The target is the ribonuclease P protein component from Selenomonadaceae: MNKLRYTLPRARMIKRRGDFQLVYHKGRSVPGRRMILYVLRDPRVAGKVGFAAGKKLGCAAVRSRTKRLMREAYRLMQHDLRQDVGILLVGRAGLAACKMQDAADELRNLARRAKILAAGRTARAEEQL

The starting binder is a nanobody (VHH): EVQLVESGGGVVQPGGSLRLSCAASGFNFTHSAMSWVRQAPGKGPEWVSSIDFDGDTKLYADSVKGRFTISRDNSKNTLYLQMNSLRPEDTALYYCARDGGLPLVDGSKYSSQGTLVTVSS

This is the structural model for those sequences.
Amino acid sequence: MNKLRYTLPRARMIKRRGDFQLVYHKGRSVPGRRMILYVLRDPRVAGKVGFAAGKKLGCAAVRSRTKRLMREAYRLMQHDLRQDVGILLVGRAGLAACKMQDAADELRNLARRAKILAAGRTARAEEQL
Amino acid sequence: EVQLVESGGGVVQPGGSLRLSCAASGFNFTHSAMSWVRQAPGKGPEWVSSIDFDGDTKLYADSVKGRFTISRDNSKNTLYLQMNSLRPEDTALYYCARDGGLPLVDGSKYSSQGTLVTVSS
Repeated sequence: MNKLRYTLPRARMIKRRGDFQLVYHKGRSVPGRRMILYVLRDPRVAGKVGFAAGKKLGCAAVRSRTKRLMREAYRLMQHDLRQDVGILLVGRAGLAACKMQDAADELRNLARRAKILAAGRTARAEEQL
Repeated sequence: EVQLVESGGGVVQPGGSLRLSCAASGFNFTHSAMSWVRQAPGKGPEWVSSIDFDGDTKLYADSVKGRFTISRDNSKNTLYLQMNSLRPEDTALYYCARDGGLPLVDGSKYSSQGTLVTVSS
């Protein structure tokens, strides 16, 4: 298990609107049933993560839970991810009704498909990025 | 200056079929997941389907699963939606978009026009 820091300090967060726009517009997107993963290899956002939950997902409580599930899923696997990419996770309808393990499983699936899983992967599996 | 041009909508009877097309330009289509979103009269936007950049992963809303098929042709920068067994509740304006074209992320919008599908008995 990752015994290192699994906290998510503010410095690791994408805060600037311009950085969000960069990952969204230039990044590669990978669709999931409950969230969408955007990933961009760029020094400006390397090692950073952002979370988004649109107003059409529901009330403030639904949106907050949606973001919390994605943030917790990221925190638990952050050390399994490449550190040269910026990541944006966008929630879909229905995520707030899921368990944290469901969000974590989906994030791992998305990361695998985006070829951003780090240690323990073969070089062939990571080539497409 | 993303440009998305939808076509293929029309009026059909329940049980009918339509094939929607979306011609895309102004962004790297072959690196983008794409989606179809629809908006029925008086309702908010509803996600319909998404497809990964290479077509390997296709996702559907439960309301259309088994009836709609999303596909793409990266050599033509074109996205498709085959709609079979159409129902009156499928009546809506259909848009294509980069997947995750949610307003909260940035100022990106859905296509400027969409294509209207009307299913009437």

The site combines a target helix bearing Tyr24 and His25, strands bearing Arg28, Ser29, Pro31 and Tyr38, and the basic residues Arg33, Arg92 and Arg113. Numbering runs sequentially along each chain rather than by an antibody scheme. All structures and binding outcomes here are computed, not measured. Each mutant is built on and compared with the best design so far, called the template.

The first edit is Ala33→Leu, at a binder alanine that rests against target Ser29 and Pro31 and makes a backbone hydrogen bond to Ser29. It is predicted to render the binder far less potent than the template. No reliable binding pose emerges, which suggests that leucine cannot fit where the chains approach so closely. The starting design remains the template.

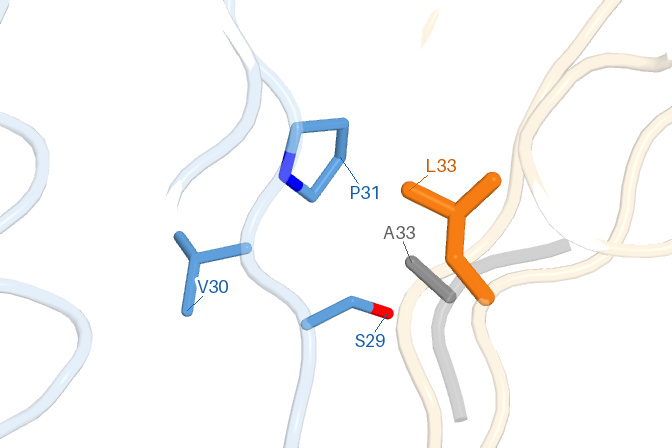
Ala33→Leu, with the old side chain in gray, the new one in orange, and target Ser29, Val30 and Pro31 in blue. Each close-up shows one of several predicted models, with close polar atoms joined by dashes; some don't hold up in repeat predictions, and the text doesn't count them.

Val105→Phe enlarges a side chain lying against target Tyr24. When it is applied, predicted binding stays about the same. Phenylalanine meets the same tyrosine, while binder Ser50 gains contact with target Pro31 and binder Asp52 loses its salt bridge to target Arg113. The ring seems to offer no net advantage, and valine stays.

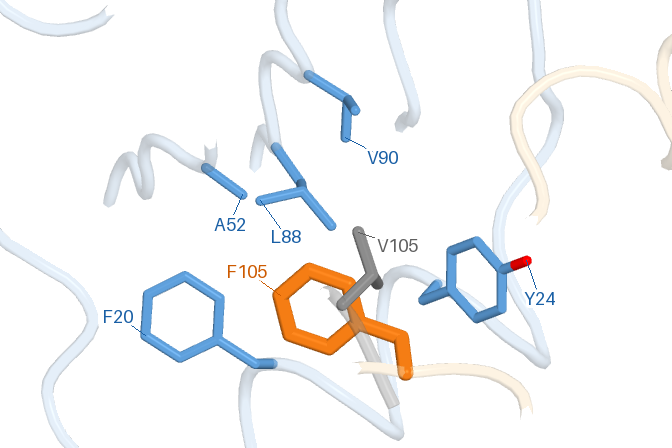
Val105→Phe beside target Phe20, Tyr24, Ala52 and Val90.

Pro103→Glu replaces a proline with no consistent target contact. With this edit introduced, predicted affinity rises, and the mutant becomes the template. The glutamate only grazes target Gly54, Lys55, Leu57 and Gly91, and binder Leu102 and Val105 lose their respective contacts with target Val90 and Tyr24. These contacts do not explain the gain, although an acid plausibly suits so basic a surface.

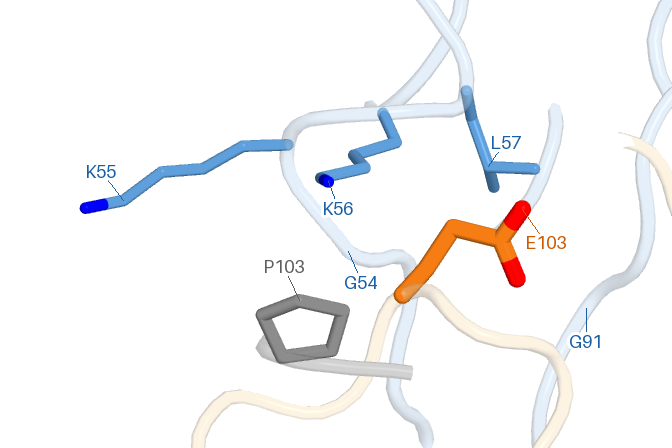
Pro103→Glu near target Gly54, Lys55, Leu57 and Gly91, with the old binder laid onto the new pose.

Ser50→Arg alters a serine that, in this template, just brushes target Pro31 and Arg92. The mutant's predicted binding falls far short of the template's, and it is dropped. The model finds no convincing complex, perhaps because a long cation is both crowded here and repelled by target Arg92.

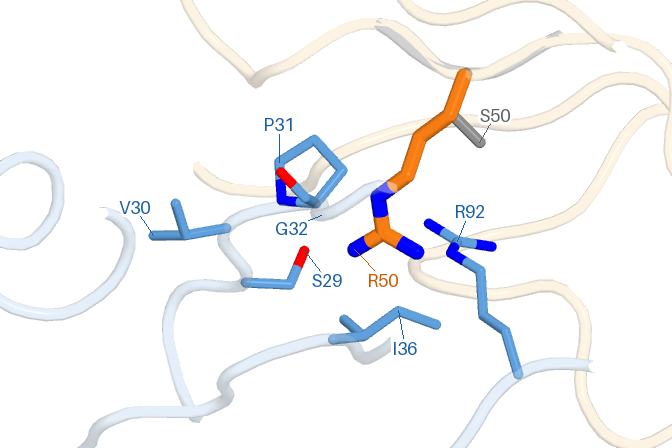
Ser50→Arg laid onto the template's pose, near target Pro31, Ile36 and Arg92.

Asp99→Trp/Tyr110→Gln changes two interface residues. The aspartate touches target Ile36, makes a backbone hydrogen bond to Tyr38 and pairs with Arg92; the tyrosine lies against target Tyr24 and His25, hydrogen-bonding to the latter. The prediction flags a loss of affinity, and neither edit is kept. Tryptophan only skims target Tyr24, Ser29 and Tyr38, glutamine finds no regular partner, and binder Arg98 loses its bond to the target Tyr24 backbone. Lost polar contacts are a likely cause, but either edit could be responsible.

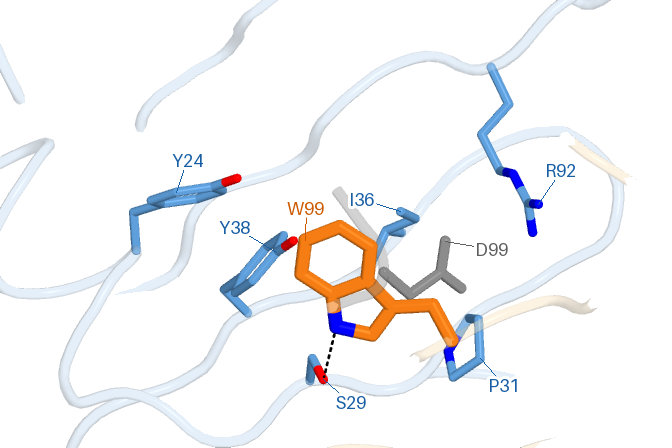
Asp99→Trp among target Tyr24, Ser29, Tyr38 and Arg92.

Ser50→Ile/Gly107→Tyr enlarges two residues with only glancing contacts, the serine to target Pro31 and Arg92 and the glycine to target Tyr24. The pair is expected to make the binder less potent, so the template stands. Isoleucine settles against target Pro31 and tyrosine against target Phe20, Gln21 and Tyr24. However, binder Leu59 and Tyr110 lose their respective contacts with target Pro31 and Tyr24, and binder Asp99 loses its salt bridge. The new packing appears to displace existing interactions.

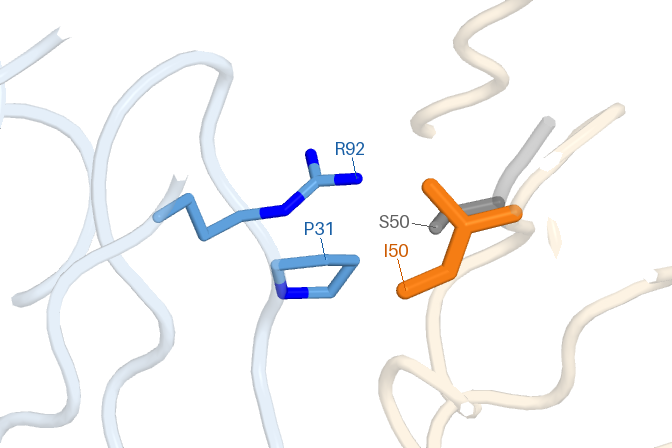
Ser50→Ile beside target Pro31 and Arg92.

Ser32→Lys lengthens a residue that scarcely reaches target Ser29. When it is applied, predicted binding strengthens greatly, and this mutant becomes the template. The lysine hydrogen-bonds to the backbone of target Tyr24, His25 and Gly27. Carbonyls at the end of a helix lack their usual partners, so an ammonium group probably serves as a cap. Binder Arg98 also gains a bond to target His25, while binder Asp99 trades its salt bridge and backbone bond for side-chain bonds to target Ser29 and Tyr38.

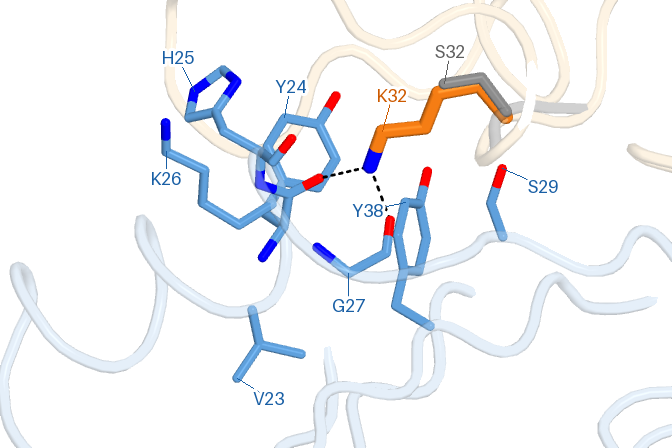
Ser32→Lys with target Tyr24, His25, Gly27 and Ser29.

In Phe53→Tyr/Gly100→Ser, the original phenylalanine leans on target Arg28 and the glycine backbone bonds to target Arg92. With both edits introduced, modelled affinity falls, and they are set aside. Tyrosine adds contact with target Val30 and a backbone bond to Ser29, while serine engages target Tyr24 and Tyr38. The pose shifts, however: binder Trp47 leaves target Arg33 and Arg92, and binder Asp52 loses its salt bridge. The rearrangement may cost more than the new contacts return.

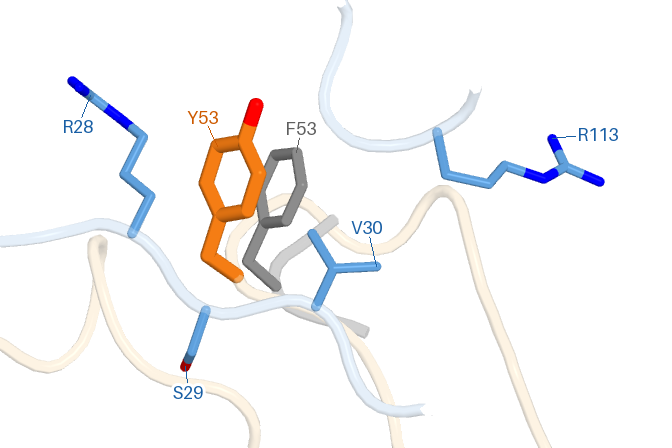
Phe53→Tyr near target Arg28, Ser29, Val30 and Arg113.

Leu104→Val shortens a side chain in faint contact with target Tyr24. The mutant's computed binding parallels that of the template, which is retained. Valine has no persistent partner; elsewhere, binder His31 gains a bond to the target Lys26 backbone and binder Asp106 leaves target Gln21. Position 104 seems to contribute little in this pose.

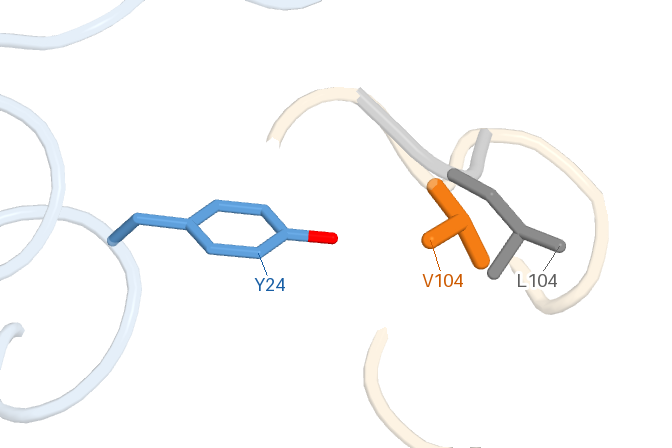
Leu104→Val beside target Tyr24.

Ala33→Arg/Leu102→His changes the alanine seated on target Ser29 and Pro31, together with a leucine that grazes target Lys56. The prediction flags a large affinity loss, and the pair is rejected. No dependable pose results. Crowding at position 33 would agree with the earlier leucine mutant, though the histidine's part cannot be separated.

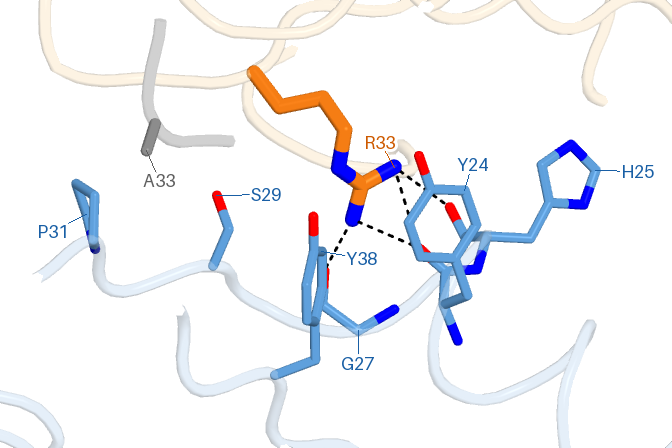
Ala33→Arg among target Tyr24, Ser29, Pro31 and Tyr38.

His31→Phe/Phe53→Lys replaces a histidine whose backbone pairs with that of target Ser29, and the phenylalanine on target Arg28. The edits are predicted to render the binder more potent, and both enter the template. Binder Phe31 keeps the backbone bond and now lies against target Arg28, as does binder Lys53. An aromatic face against arginine may outweigh the loss of two links, binder Trp47 to target Arg92 and binder Asp52 to target Arg113, but neither edit can be credited alone.

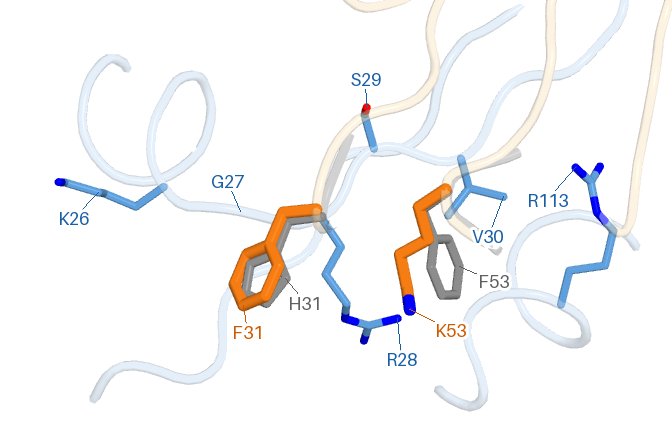
His31→Phe/Phe53→Lys around target Gly27, Arg28, Ser29 and Val30.

In Thr57→Glu/Asp99→Lys, the original threonine touches and hydrogen-bonds to target Arg113, and the aspartate bonds to target Ser29 and Tyr38. When the pair is applied, binding is expected to weaken sharply, so the template is unchanged. The binder has no well-defined placement. Either edit could disrupt hydrogen bonds, and this mutant cannot distinguish them.

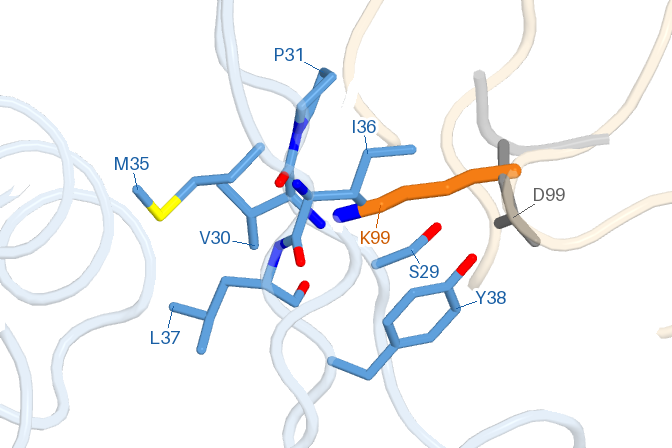
Asp99→Lys from the double mutant, laid onto the template's pose near target Ser29, Ile36 and Tyr38.

Phe31→Leu/Leu102→Ile exchanges the ring on target Arg28 and the leucine skimming target Lys56. With these introduced, predicted affinity holds about steady, and neither is adopted. Binder Leu31 preserves both the packing and the backbone bond, suggesting that aromaticity is not essential there. Isoleucine sits against target Lys56, which binder Glu103 also engages while leaving target Ile36 and Val90, apparently an even exchange.

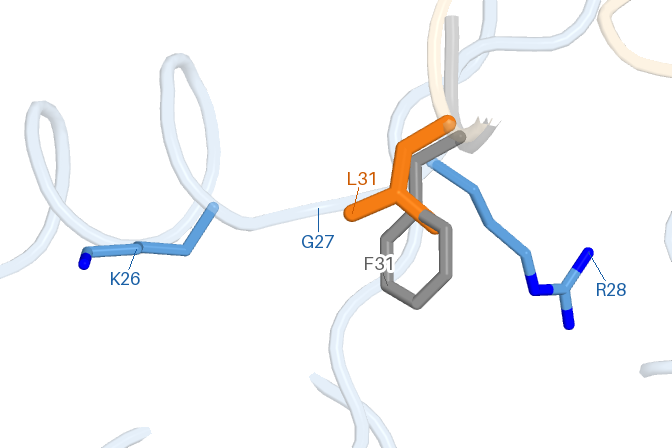
Phe31→Leu beside target Lys26, Gly27 and Arg28.

Lys32→Ser removes the amine bonded to the backbone of target Tyr24, His25 and Gly27. In predicted binding, the mutant greatly underperforms the template, so lysine stays. Serine makes only slight contact with target Ser29, and binder Arg98 loses its bond to target His25. This supports the inference that the helix cap anchors the surrounding interface.

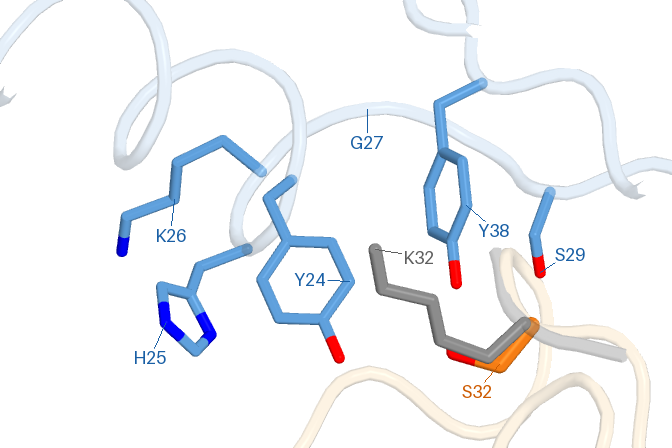
Lys32→Ser with target Tyr24, His25, Gly27 and Ser29.

Asp99→Lys, made alone, reverses the charge of the residue bonded to target Ser29 and Tyr38. The prediction flags a severe affinity loss, and aspartate is retained. No credible pose forms, so this edit suffices to account for the result with Thr57→Glu. Lysine cannot accept hydrogen bonds as a carboxylate does, and is probably repelled by the basic surroundings.

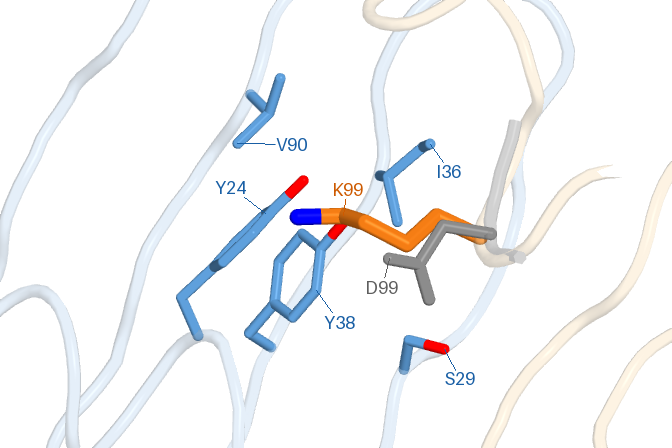
Asp99→Lys laid onto the template's pose, near target Tyr24, Ser29 and Tyr38.

Lys32→Arg/Gly100→Met alters the lysine at the target's helix end and the glycine bonded to target Arg92. The pair is predicted to leave the binder far less potent and is not kept. Arginine bonds to the backbone of target Tyr24 and His25 and touches Tyr38, but misses Gly27. Methionine lies against target Pro31, Ile36 and Arg92, while binder Ser50 and Arg98 lose their respective bonds to target Arg92 and Tyr24. Bulk at either position may disturb the polar network.

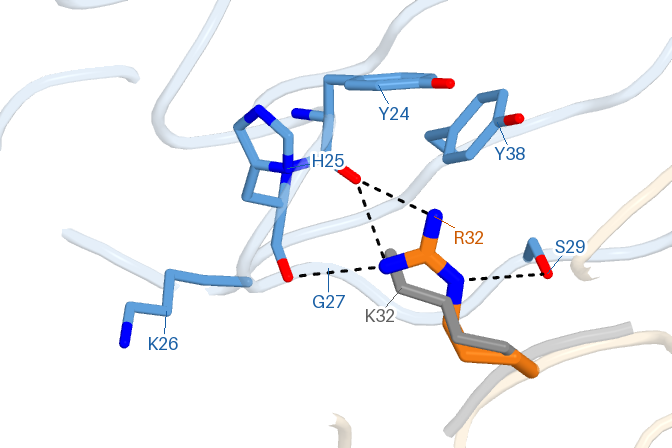
Lys32→Arg with target Tyr24, His25, Gly27 and Tyr38.

Ser50→Trp/Tyr110→Thr replaces a serine that now touches target Pro31 and bonds to Arg92, and a tyrosine that only brushes target Tyr24. When both edits are applied, computed binding weakens greatly, and the template stands. No trustworthy pose is found. Crowding at position 50 would fit the arginine and isoleucine mutants, although the threonine may contribute.

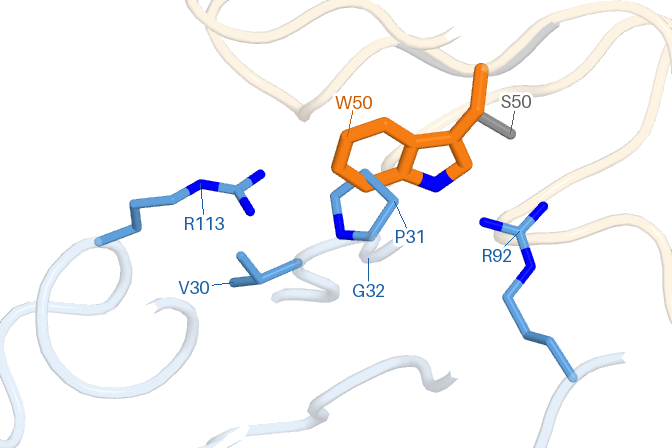
Ser50→Trp laid onto the template's pose, near target Pro31, Arg92 and Arg113.

The best design of the series carries His31→Phe/Ser32→Lys/Phe53→Lys/Pro103→Glu. It has a confidently modelled interface and is predicted to bind far better than the starting nanobody.

Its sequence is: EVQLVESGGGVVQPGGSLRLSCAASGFNFTFKAMSWVRQAPGKGPEWVSSIDKDGDTKLYADSVKGRFTISRDNSKNTLYLQMNSLRPEDTALYYCARDGGLELVDGSKYSSQGTLVTVSS

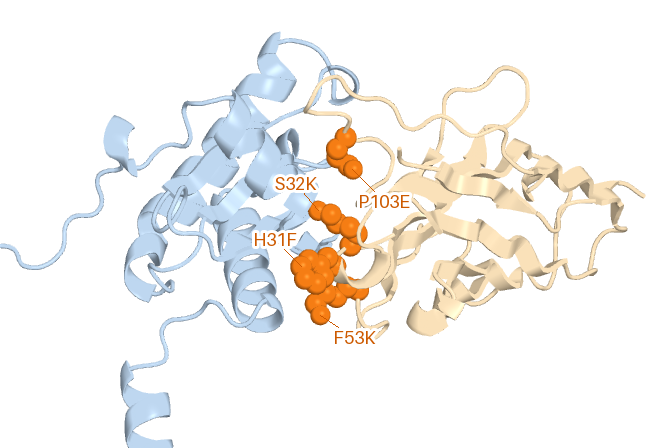
The final complex, with the target in pale blue, the binder in pale orange and side chains that differ from the start as orange spheres.

The predictions favor, most clearly, lysine at binder position 32 to bond to the backbone at the target's helix end, and aspartate at 99 to bond to target Ser29 and Tyr38. They also favor glutamate at 103, which in the final complex pairs with target Arg92 and rests on Ile36 and Val90. Around target Arg28, they prefer phenylalanine or leucine at binder position 31 together with lysine at 53. Binder Ala33 and Ser50 appear best left small against target Pro31. Binder Gly100 may be too, though it is changed only alongside other edits.

Binder Arg98, Val105 and Asp106 cover the target helix, while binder Thr57 and Leu59 meet target Arg113 and Pro31 respectively. The hydrophobic swaps tried at binder positions 102, 104 and 105 make little predicted difference. The changes to avoid are bulk at 33 or 50, a positive charge at 99, loss of the lysine at 32, and added packing that displaces existing polar contacts.